# A nanobody interface on a fish ribonuclease A-domain protein

An arginine on a helix, beside a patch of leucine, proline and valine side chains, marked the site examined on this target, a ribonuclease A-domain protein from Percomorphaceae. The binder was a nanobody (VHH).

Target sequence: MRIKQSPIKFLKRHLPSGTPDSVDYNEWEKFIKSLGGCDRPTQSFLHPKDLDRVRAVCSDEGGKVFKDNLCISQQPFTFVTVRSTPGTCGIRKVEQERKHLILACEVLENQCVPVHFEGNPTDQRPSNNHDVSTPCFIVDKLFL

Starting nanobody: EVQLVESGGGLVQAGGSLRLSCVASGITVEKLLIAWYRQPPGNERDWVATIYGDDITYADSVKGRFTVSRDNAKNTLYLQMNSLEPEDTATYYCWDFLRGIWGQGTLVTVSS

Computed backbone of the complex, before any changes:
């Protein structure tokens, strides 16, 4: 049984305001602490300016079905991944990445929207084998 | 069907103020996850501000000058723009996160 995730939680976790404009470890340590801690040793942050593009990953306009409820973005995103030491929040690494996003998508109010950042450690790319349809199943559309 | 209609654009001199409206139909504005974007002439669309329920965030370039507010009785979101600069000249759009819907846009021209 899966607990449905709110897209608001996904947005606050991965598209918060106030991310540093640099890779300065002191700025990032302060920022990570301001978000309520560093229990997760790896955190990835997208810029709020990309909100519309992030949403589109769960649709055929910006993504392709990767597998199950995961979609991979058709275009790459630039984002920052921060690795920190749990407990102390000491910054181990700040890395600007440019990769295709892999996001989990779920239905909310009959819309397919992102709810989870899956990560793309192997730098997967979209391909012709990936389905361009929505990953979310909407039964009412099948009757039409 | 959700529709968003922007209005309130026009010509204003630098230093002036303008209030844009985004009227929603087909869903209540109280439940919208919405962003304001703008597209300067001949340029790509820029993010301006986002309202997530009660949370509001602003782009650095407009923070302190622009304010987003909501009027649930009129099902309308507002963008109050103060201390306008020529760089604020753009077509302004509201955008609904849940349905991925854009309004038609309203043009703001700031003259020096």
């Amino acid at each position: 049984m899966r607990i449905k995730q709110s897209p608001i939680k996904f947005l606050k976790r991965h598209l918060p305001s106030g991310t540093p404009d640099s890779v300065d470890y002191n700025e990032w340590e302060k920022f990570i602490k301001s978000l309520g801690g560093c229990d997760r040793p790896t955190q990835s942050f997208l810029h709020p300016k990309d909100l519309d593009r992030v949403r589109a990953v769960c649709s055929d306009e910006g993504g392709k079905v990767f597998k199950d409820n995961l979609c991979i973005s058709q275009q790459p995103f630039t984002f920052v991944t921060v690795r920190s030491t749990p407990g102390t929040c000491g910054i181990r690494k700040v890395e600007q990445e440019r990769k295709h996003l892999i996001l989990a998508c779920e239905v909310l109010e009959n819309q397919c929207v992102p709810v989870h950042f899956e990560g793309n450690p192997t730098d997967q790319r979209p391909s012709n084998n990936h389905d361009v349809s929505t990953p979310c199943f909407i039964v009412d559309k099948l009757f039409l | 069907e959700v529709q968003l209609v922007e209005s309130g654009g026009g010509l204003v001199q630098a230093g002036g103020s303008l209030r844009l409206s985004c009227v929603a139909s087909g869903i209540t504005v109280e439940k919208l996850l919405i962003a304001w974007y703008r597209q300067p002439p001949g340029n790509e669309r820029d993010w301006v501000a986002t309202i997530y329920g009660d949370d509001i965030t602003y782009a650095d370039s407009v923070k302190g000058r622009f304010t987003v507010s909501r009027d649930n009785a009129k099902n309308t979101l507002y963008l109050q723009m103060n201390s306008l600069e020529p760089e604020d000249t753009a077509t302004y759009y509201c955008w609904d996160f849940l349905r991925g819907i854009w309004g038609q846009g309203t043009l703001v021209t700031v003259s020096s």

Nothing was measured in a laboratory, and all structures and outcomes came from computational prediction. Both chains were numbered sequentially, without an antibody numbering scheme.

In the starting model, the binder's CDR3 loop placed Trp95, Phe97 and Leu98 around target Arg55. CDR1 and CDR2 met the target helix bearing Ile8 and Leu11, while the framework covered target His47 to Lys49 and Asp52. Each candidate was made from the current lead, the best design up to that point, and compared with it.

## CDR3 around target Arg55

The Leu98 to Phe variant was predicted to bind about as well as the current lead and was not kept. Both residues made a backbone hydrogen bond to target Arg55 and touched Glu109, but the ring exchanged target Leu108 and Gln111 for Pro7 and Val113. Binder Leu33 and Tyr52 also lost contacts, so gains and losses may have cancelled.

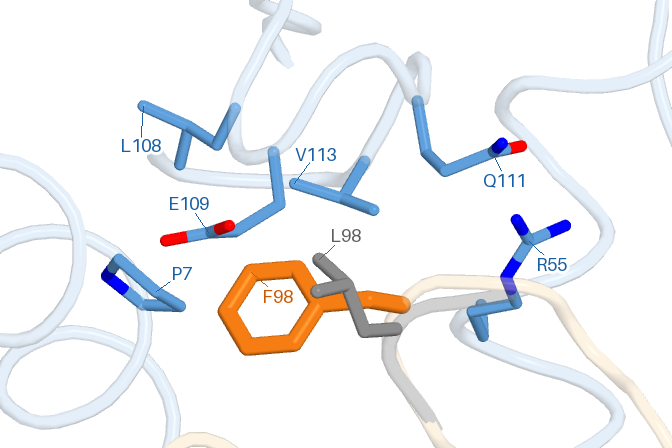
Binder Leu98 to Phe, with the old side chain in gray, the new one in orange, and target Pro7, Arg55, Leu108, Glu109, Gln111 and Val113 in blue. In every panel, a dashed line is a polar contact in that particular model; only those that persist from model to model count as bonds in the text.

Predicted binding after the replacement Phe97 to Ile was far worse than that of the current lead. The ring had lain against target Pro7, Leu11, Leu51, Arg55, Val113 and Pro114. Isoleucine kept only Leu51 and the backbone bond to Arg55, suggesting that a short, branched side chain could not span this largely nonpolar pocket.

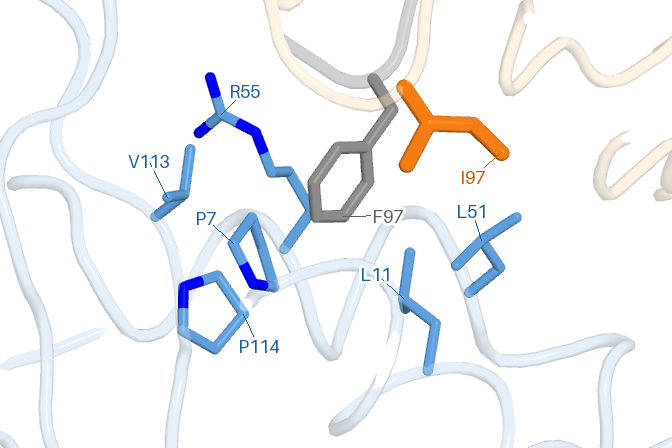
Binder Phe97 to Ile among target Pro7, Leu11, Leu51, Arg55, Val113 and Pro114.

Following Leu98 to Met, the target was expected to be bound better, and this candidate became the current lead. Methionine preserved the contacts with target Arg55, Leu108 and Glu109 and reached Val113 in place of Gln111. Its flexible, unbranched chain may have settled more easily against the nonpolar part of these strands.

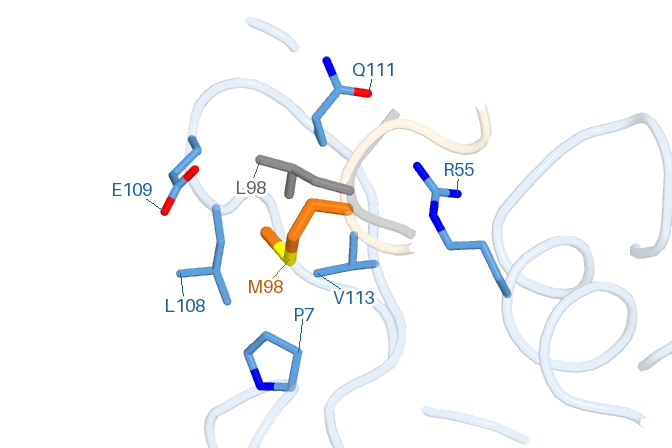
Binder Leu98 to Met near target Arg55, Leu108, Glu109, Gln111 and Val113.

## The target helices and their margin

The Leu33 to Gly variant, altered in CDR1, was modelled as a weaker binder than the current lead. Leucine had rested on target Ile8, whereas glycine made no lasting contact. The replacement removed nonpolar surface and may also have loosened the loop.

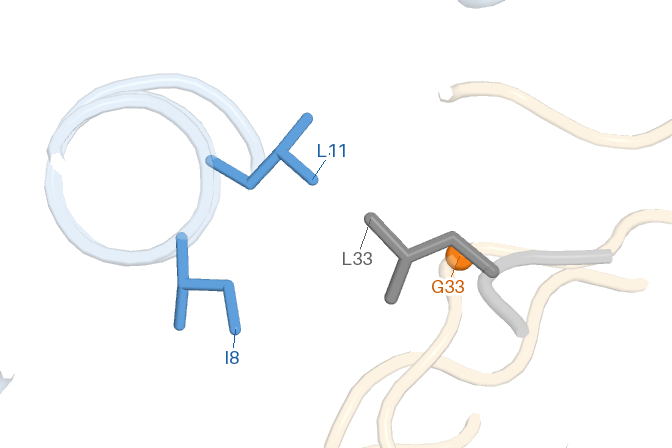
Binder Leu33 to Gly beside target Ile8 and Leu11.

Computed binding after Trp95 to Met was far worse than that of the current lead. Methionine still touched target Leu51 and Asp52 but no longer reached Arg55, and binder Tyr37 lost its hydrogen bonds to Asp52, turning to target Pro48 and Lys49. The broad indole ring probably both covered the helix and kept the framework aligned with it.

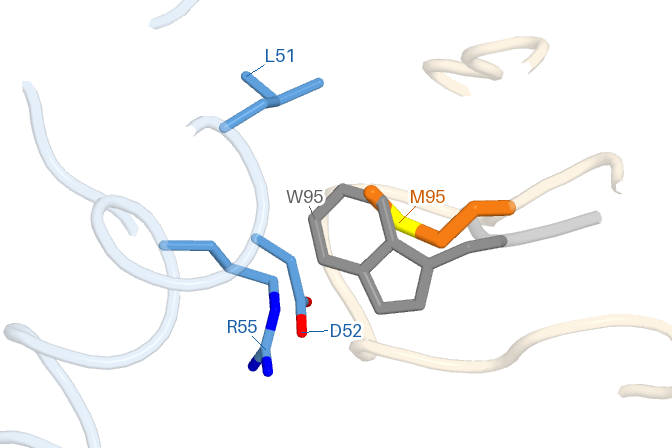
Binder Trp95 to Met with target Leu51, Asp52 and Arg55.

Following Phe97 to Thr, the target was predicted to be bound far less well than by the current lead. The complex could not be modelled reliably. A small polar residue presumably could not replace the ring's packing against target Leu11, Leu51, Arg55 and Pro114.

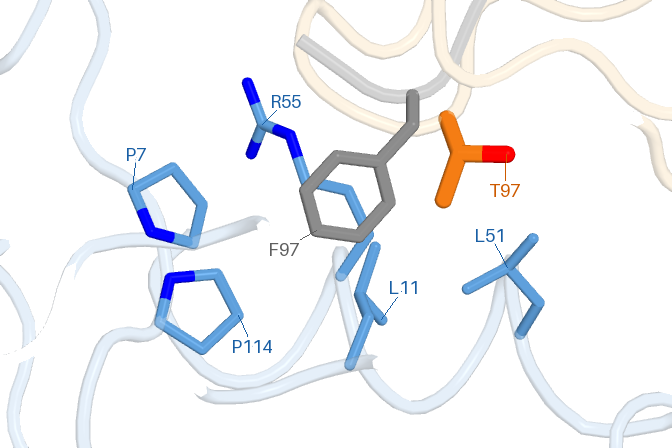
Binder Phe97 to Thr, overlaid on the earlier pose, with target Leu11, Leu51, Arg55 and Pro114.

The Asp55 to Gly variant, altered in CDR2, was about equal to the current lead in predicted binding and was not retained. The binder's aspartate had formed a salt bridge with target Lys12 in the starting model but only grazed it in the current lead. Glycine made no persistent contact, so this charge pair apparently contributed little.

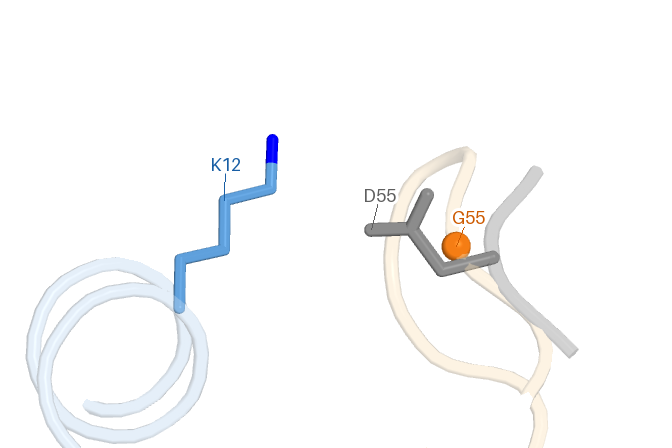
Binder Asp55 to Gly near target Lys12.

## The binder loops between target Ile8 and Glu109

Modelled binding after Leu32 to Tyr was better than that of the current lead, and the replacement was carried forward with Met98. Leucine at this CDR1 position had no stable partner, whereas tyrosine lay against target Glu109 and hydrogen-bonded to it. Its reach and hydroxyl group plausibly explained the gain, although binder Leu33 also moved from target Ile8 to Leu51, and binder Met98 left target Val113.

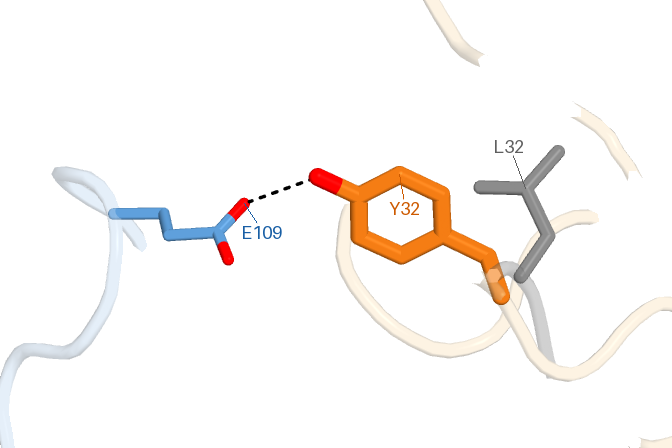
Binder Leu32 to Tyr beside target Glu109.

Following Met98 to Phe, the target was expected to be bound far worse than by the current lead. The ring kept the backbone bond to target Arg55 and added packing with Pro7 and Val113. However, binder Leu33 lost target Leu51, and binder Arg99 lost a salt bridge to target Glu109. Accommodating the rigid ring may have cost its neighbours more than the new contacts returned.

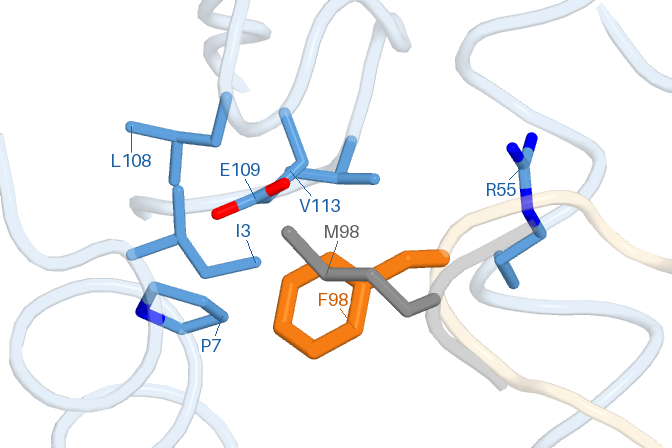
Binder Met98 to Phe among target Pro7, Arg55, Leu108, Glu109 and Val113.

The Tyr52 to Val variant was predicted to be a weaker binder than the current lead. Either side chain at this CDR2 position touched target Ile8. Binder Phe97 lost target Pro7 while binder Leu33 and Met98 gained packing, so the contacts did not clearly explain the decline.

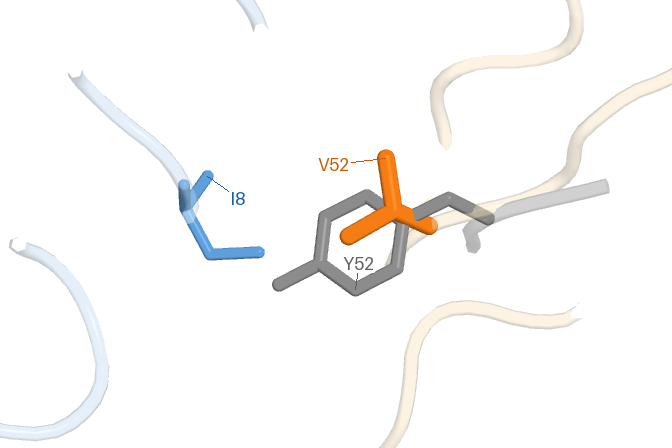
Binder Tyr52 to Val next to target Ile8.

Computed binding after Tyr52 to Leu together with Met98 to Arg was far worse than that of the current lead. No dependable arrangement emerged to show what became of the contacts with target Ile8 and Arg55. Losing the aromatic ring or bringing a positive charge near Arg55 could each have been responsible.

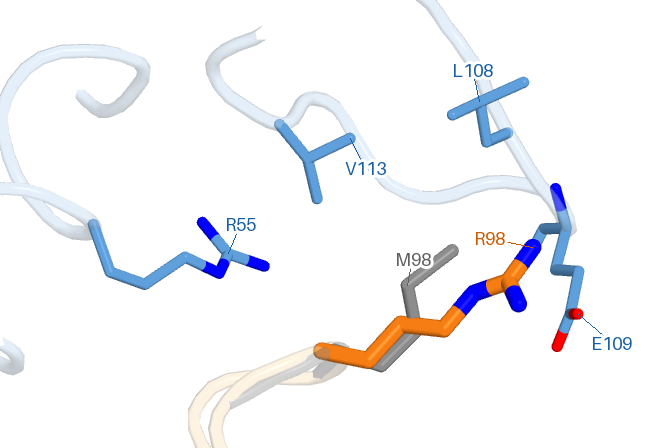
Binder Met98 to Arg, overlaid on the earlier pose, with target Arg55, Leu108, Glu109 and Val113.

## CDR3 and CDR1 across the helix and strands

Following Trp95 to Asn and Gly100 to Gln, the target was predicted to be bound far more weakly than by the current lead. The binder could not be placed with confidence. Tryptophan had covered target Leu51, Asp52 and Arg55, while glycine had only brushed Arg55. Loss of the ring was a plausible cause, but crowding by glutamine could not be excluded.

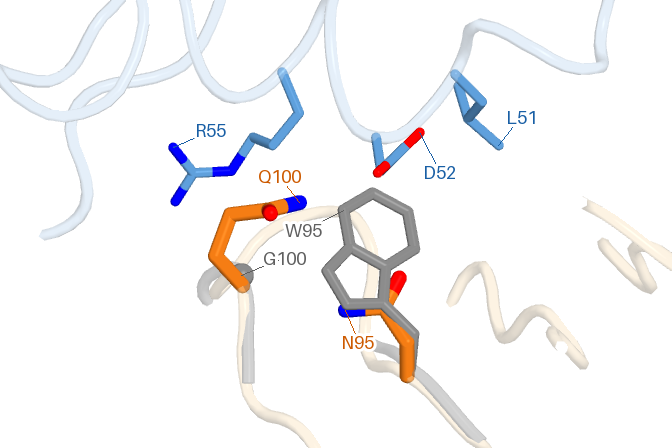
Binder Trp95 to Asn and Gly100 to Gln, overlaid on the earlier pose, with target Leu51, Asp52 and Arg55.

The variant combining Met98 to His with Arg99 to Asp was modelled as a much weaker binder than the current lead. Histidine hydrogen-bonded to the backbone of target Leu108, and aspartate to target Gln111, but the salt bridge to Glu109 disappeared. The binder shifted, and its Tyr32 and Tyr37 lost hydrogen bonds. Charge reversal near Glu109 may have contributed, although neither replacement was tested alone.

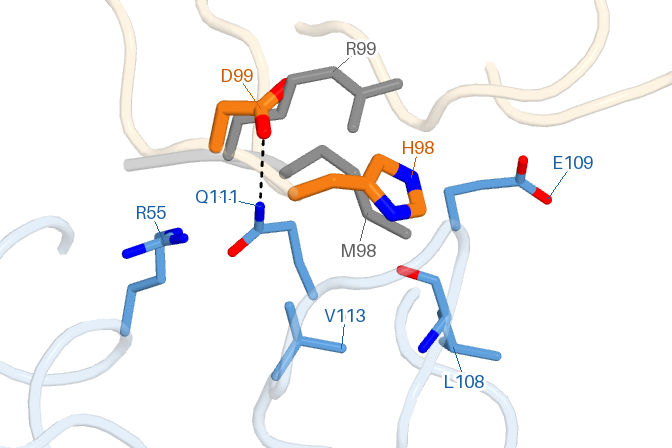
Binder Met98 to His and Arg99 to Asp near target Arg55, Leu108, Glu109 and Gln111.

Predicted binding after Trp95 to Tyr was far worse than that of the current lead. Tyrosine kept target Leu51 and hydrogen-bonded to Asp52, but it missed Arg55, and binder Tyr37 lost its own bonds to Asp52. The resemblance to the methionine result suggested that the indole's size and shape mattered beyond aromaticity alone.

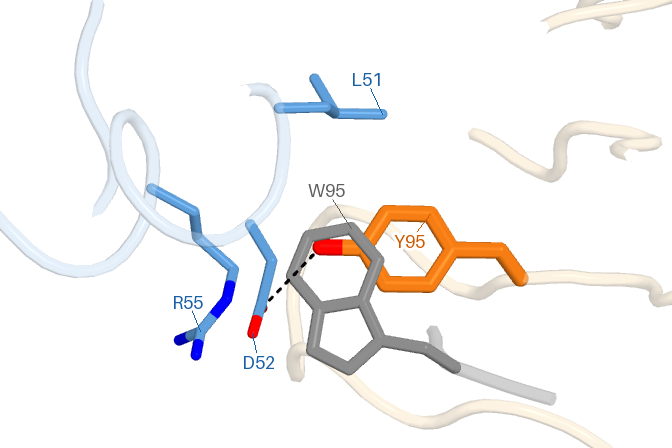
Binder Trp95 to Tyr with target Leu51, Asp52 and Arg55.

Following Leu33 to Lys, the target was expected to be bound far worse than by the current lead. Leucine had sat against target Leu51, and the lysine variant yielded no trustworthy complex. Burying a charge against this nonpolar surface was probably costly.

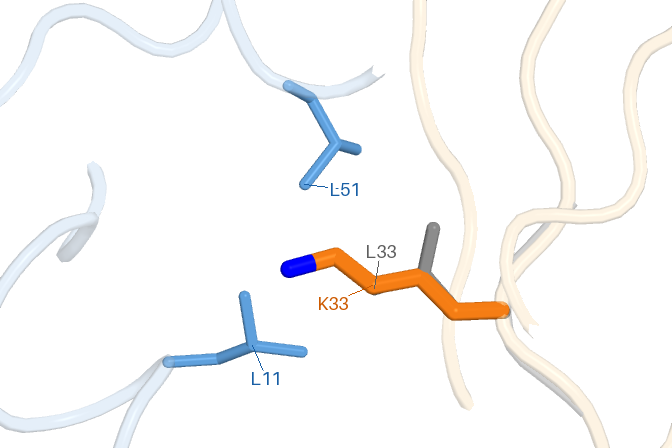
Binder Leu33 to Lys, overlaid on the earlier pose, beside target Leu11 and Leu51.

The Tyr32 to Lys variant was computed to be a far weaker binder than the current lead. Despite its complementary charge, lysine scarcely reached target Glu109, where tyrosine had supplied both packing and a hydrogen bond. A mobile, well-hydrated side chain apparently could not stand in for the ring.

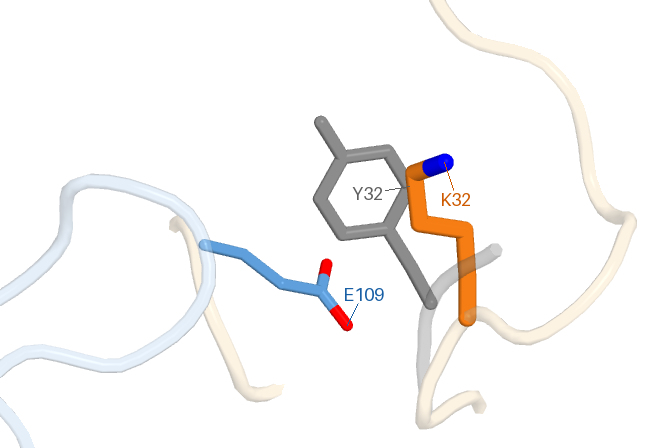
Binder Tyr32 to Lys near target Glu109, with the earlier binder overlaid on the new pose.

Modelled binding after Phe97 to Leu together with Gly100 to Ala was far worse than that of the current lead. Leucine retained target Leu11, Leu51 and Arg55 but lost Pro7 and Pro114, and binder Trp102 left target Asp52. Alanine, like glycine, only skimmed Arg55. An underfilled pocket would fit the other results at position 97, though alanine might also have strained the loop.

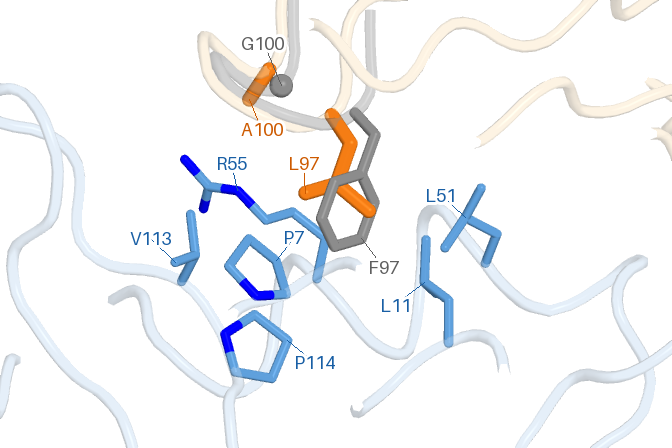
Binder Phe97 to Leu and Gly100 to Ala among target Pro7, Leu11, Leu51, Arg55 and Pro114.

Following Leu33 to Pro and Met98 to Phe, the target was predicted to be bound better than by the current lead, and both replacements were kept. Proline touched target Leu11 as well as Leu51. Phenylalanine kept the backbone bond to target Arg55 and spread over Leu108, Glu109, Gln111 and Val113, while binder Tyr32 moved from target Glu109 to Pro7. Because Met98 to Phe alone had fared far worse in the same lead, proline accounted for the reversal, perhaps by reshaping CDR1. Whether proline would have helped without phenylalanine was not tested.

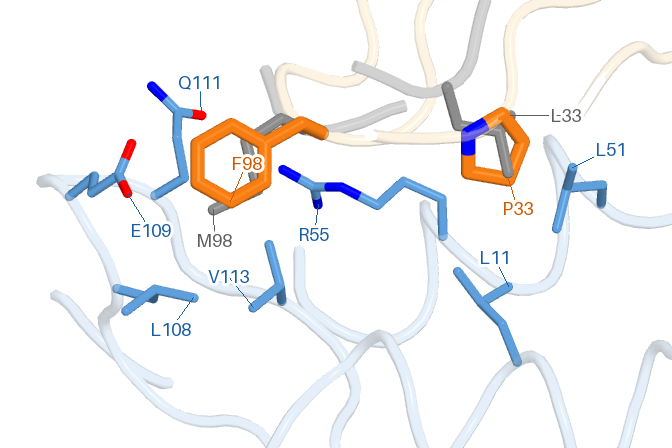
Binder Leu33 to Pro and Met98 to Phe with target Leu11, Leu51, Arg55, Leu108, Glu109, Gln111 and Val113.

## The interface as a whole

That candidate, carrying Leu32 to Tyr, Leu33 to Pro and Leu98 to Phe, was the best overall. It was predicted to bind far better than the starting nanobody, and its interface was modelled with confidence.

Final nanobody: EVQLVESGGGLVQAGGSLRLSCVASGITVEKYPIAWYRQPPGNERDWVATIYGDDITYADSVKGRFTVSRDNAKNTLYLQMNSLEPEDTATYYCWDFFRGIWGQGTLVTVSS

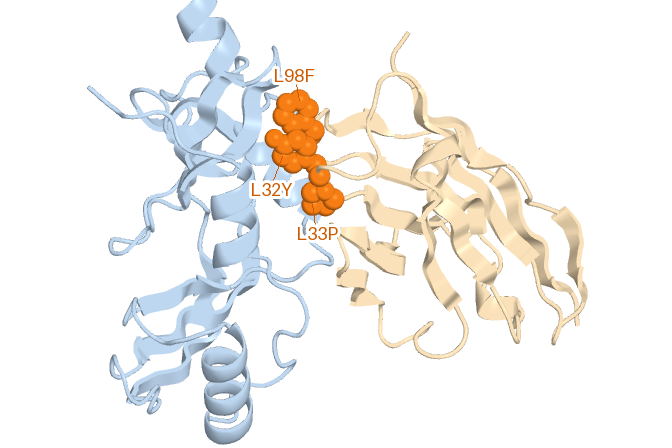
The final complex, with the target in pale blue, the binder in pale orange and the side chains that differ from the start as orange spheres.

The predictions favored an aromatic core in the binder's CDR3. Trp95 covered target Leu51, Asp52 and Arg55, with framework Tyr37 hydrogen-bonded to Asp52, and Phe97 filled the pocket formed by target Leu11, Leu51, Arg55 and Pro114. The backbone at binder positions 97 and 98 bonded to target Arg55.

Around that core, they favored tyrosine at binder positions 32 and 52 and nonpolar side chains at 33 and 98, chosen as a pair: methionine suited Leu33, while phenylalanine with Pro33 ranked highest. Binder Asp55 appeared dispensable when tested. The predictions argued against smaller residues at 95 or 97, glycine at 33 and lysine at 32 or 33. Less certainly, because the evidence came from paired replacements, they also disfavored polar or charged residues at 98 and an acidic residue at 99, near target Glu109.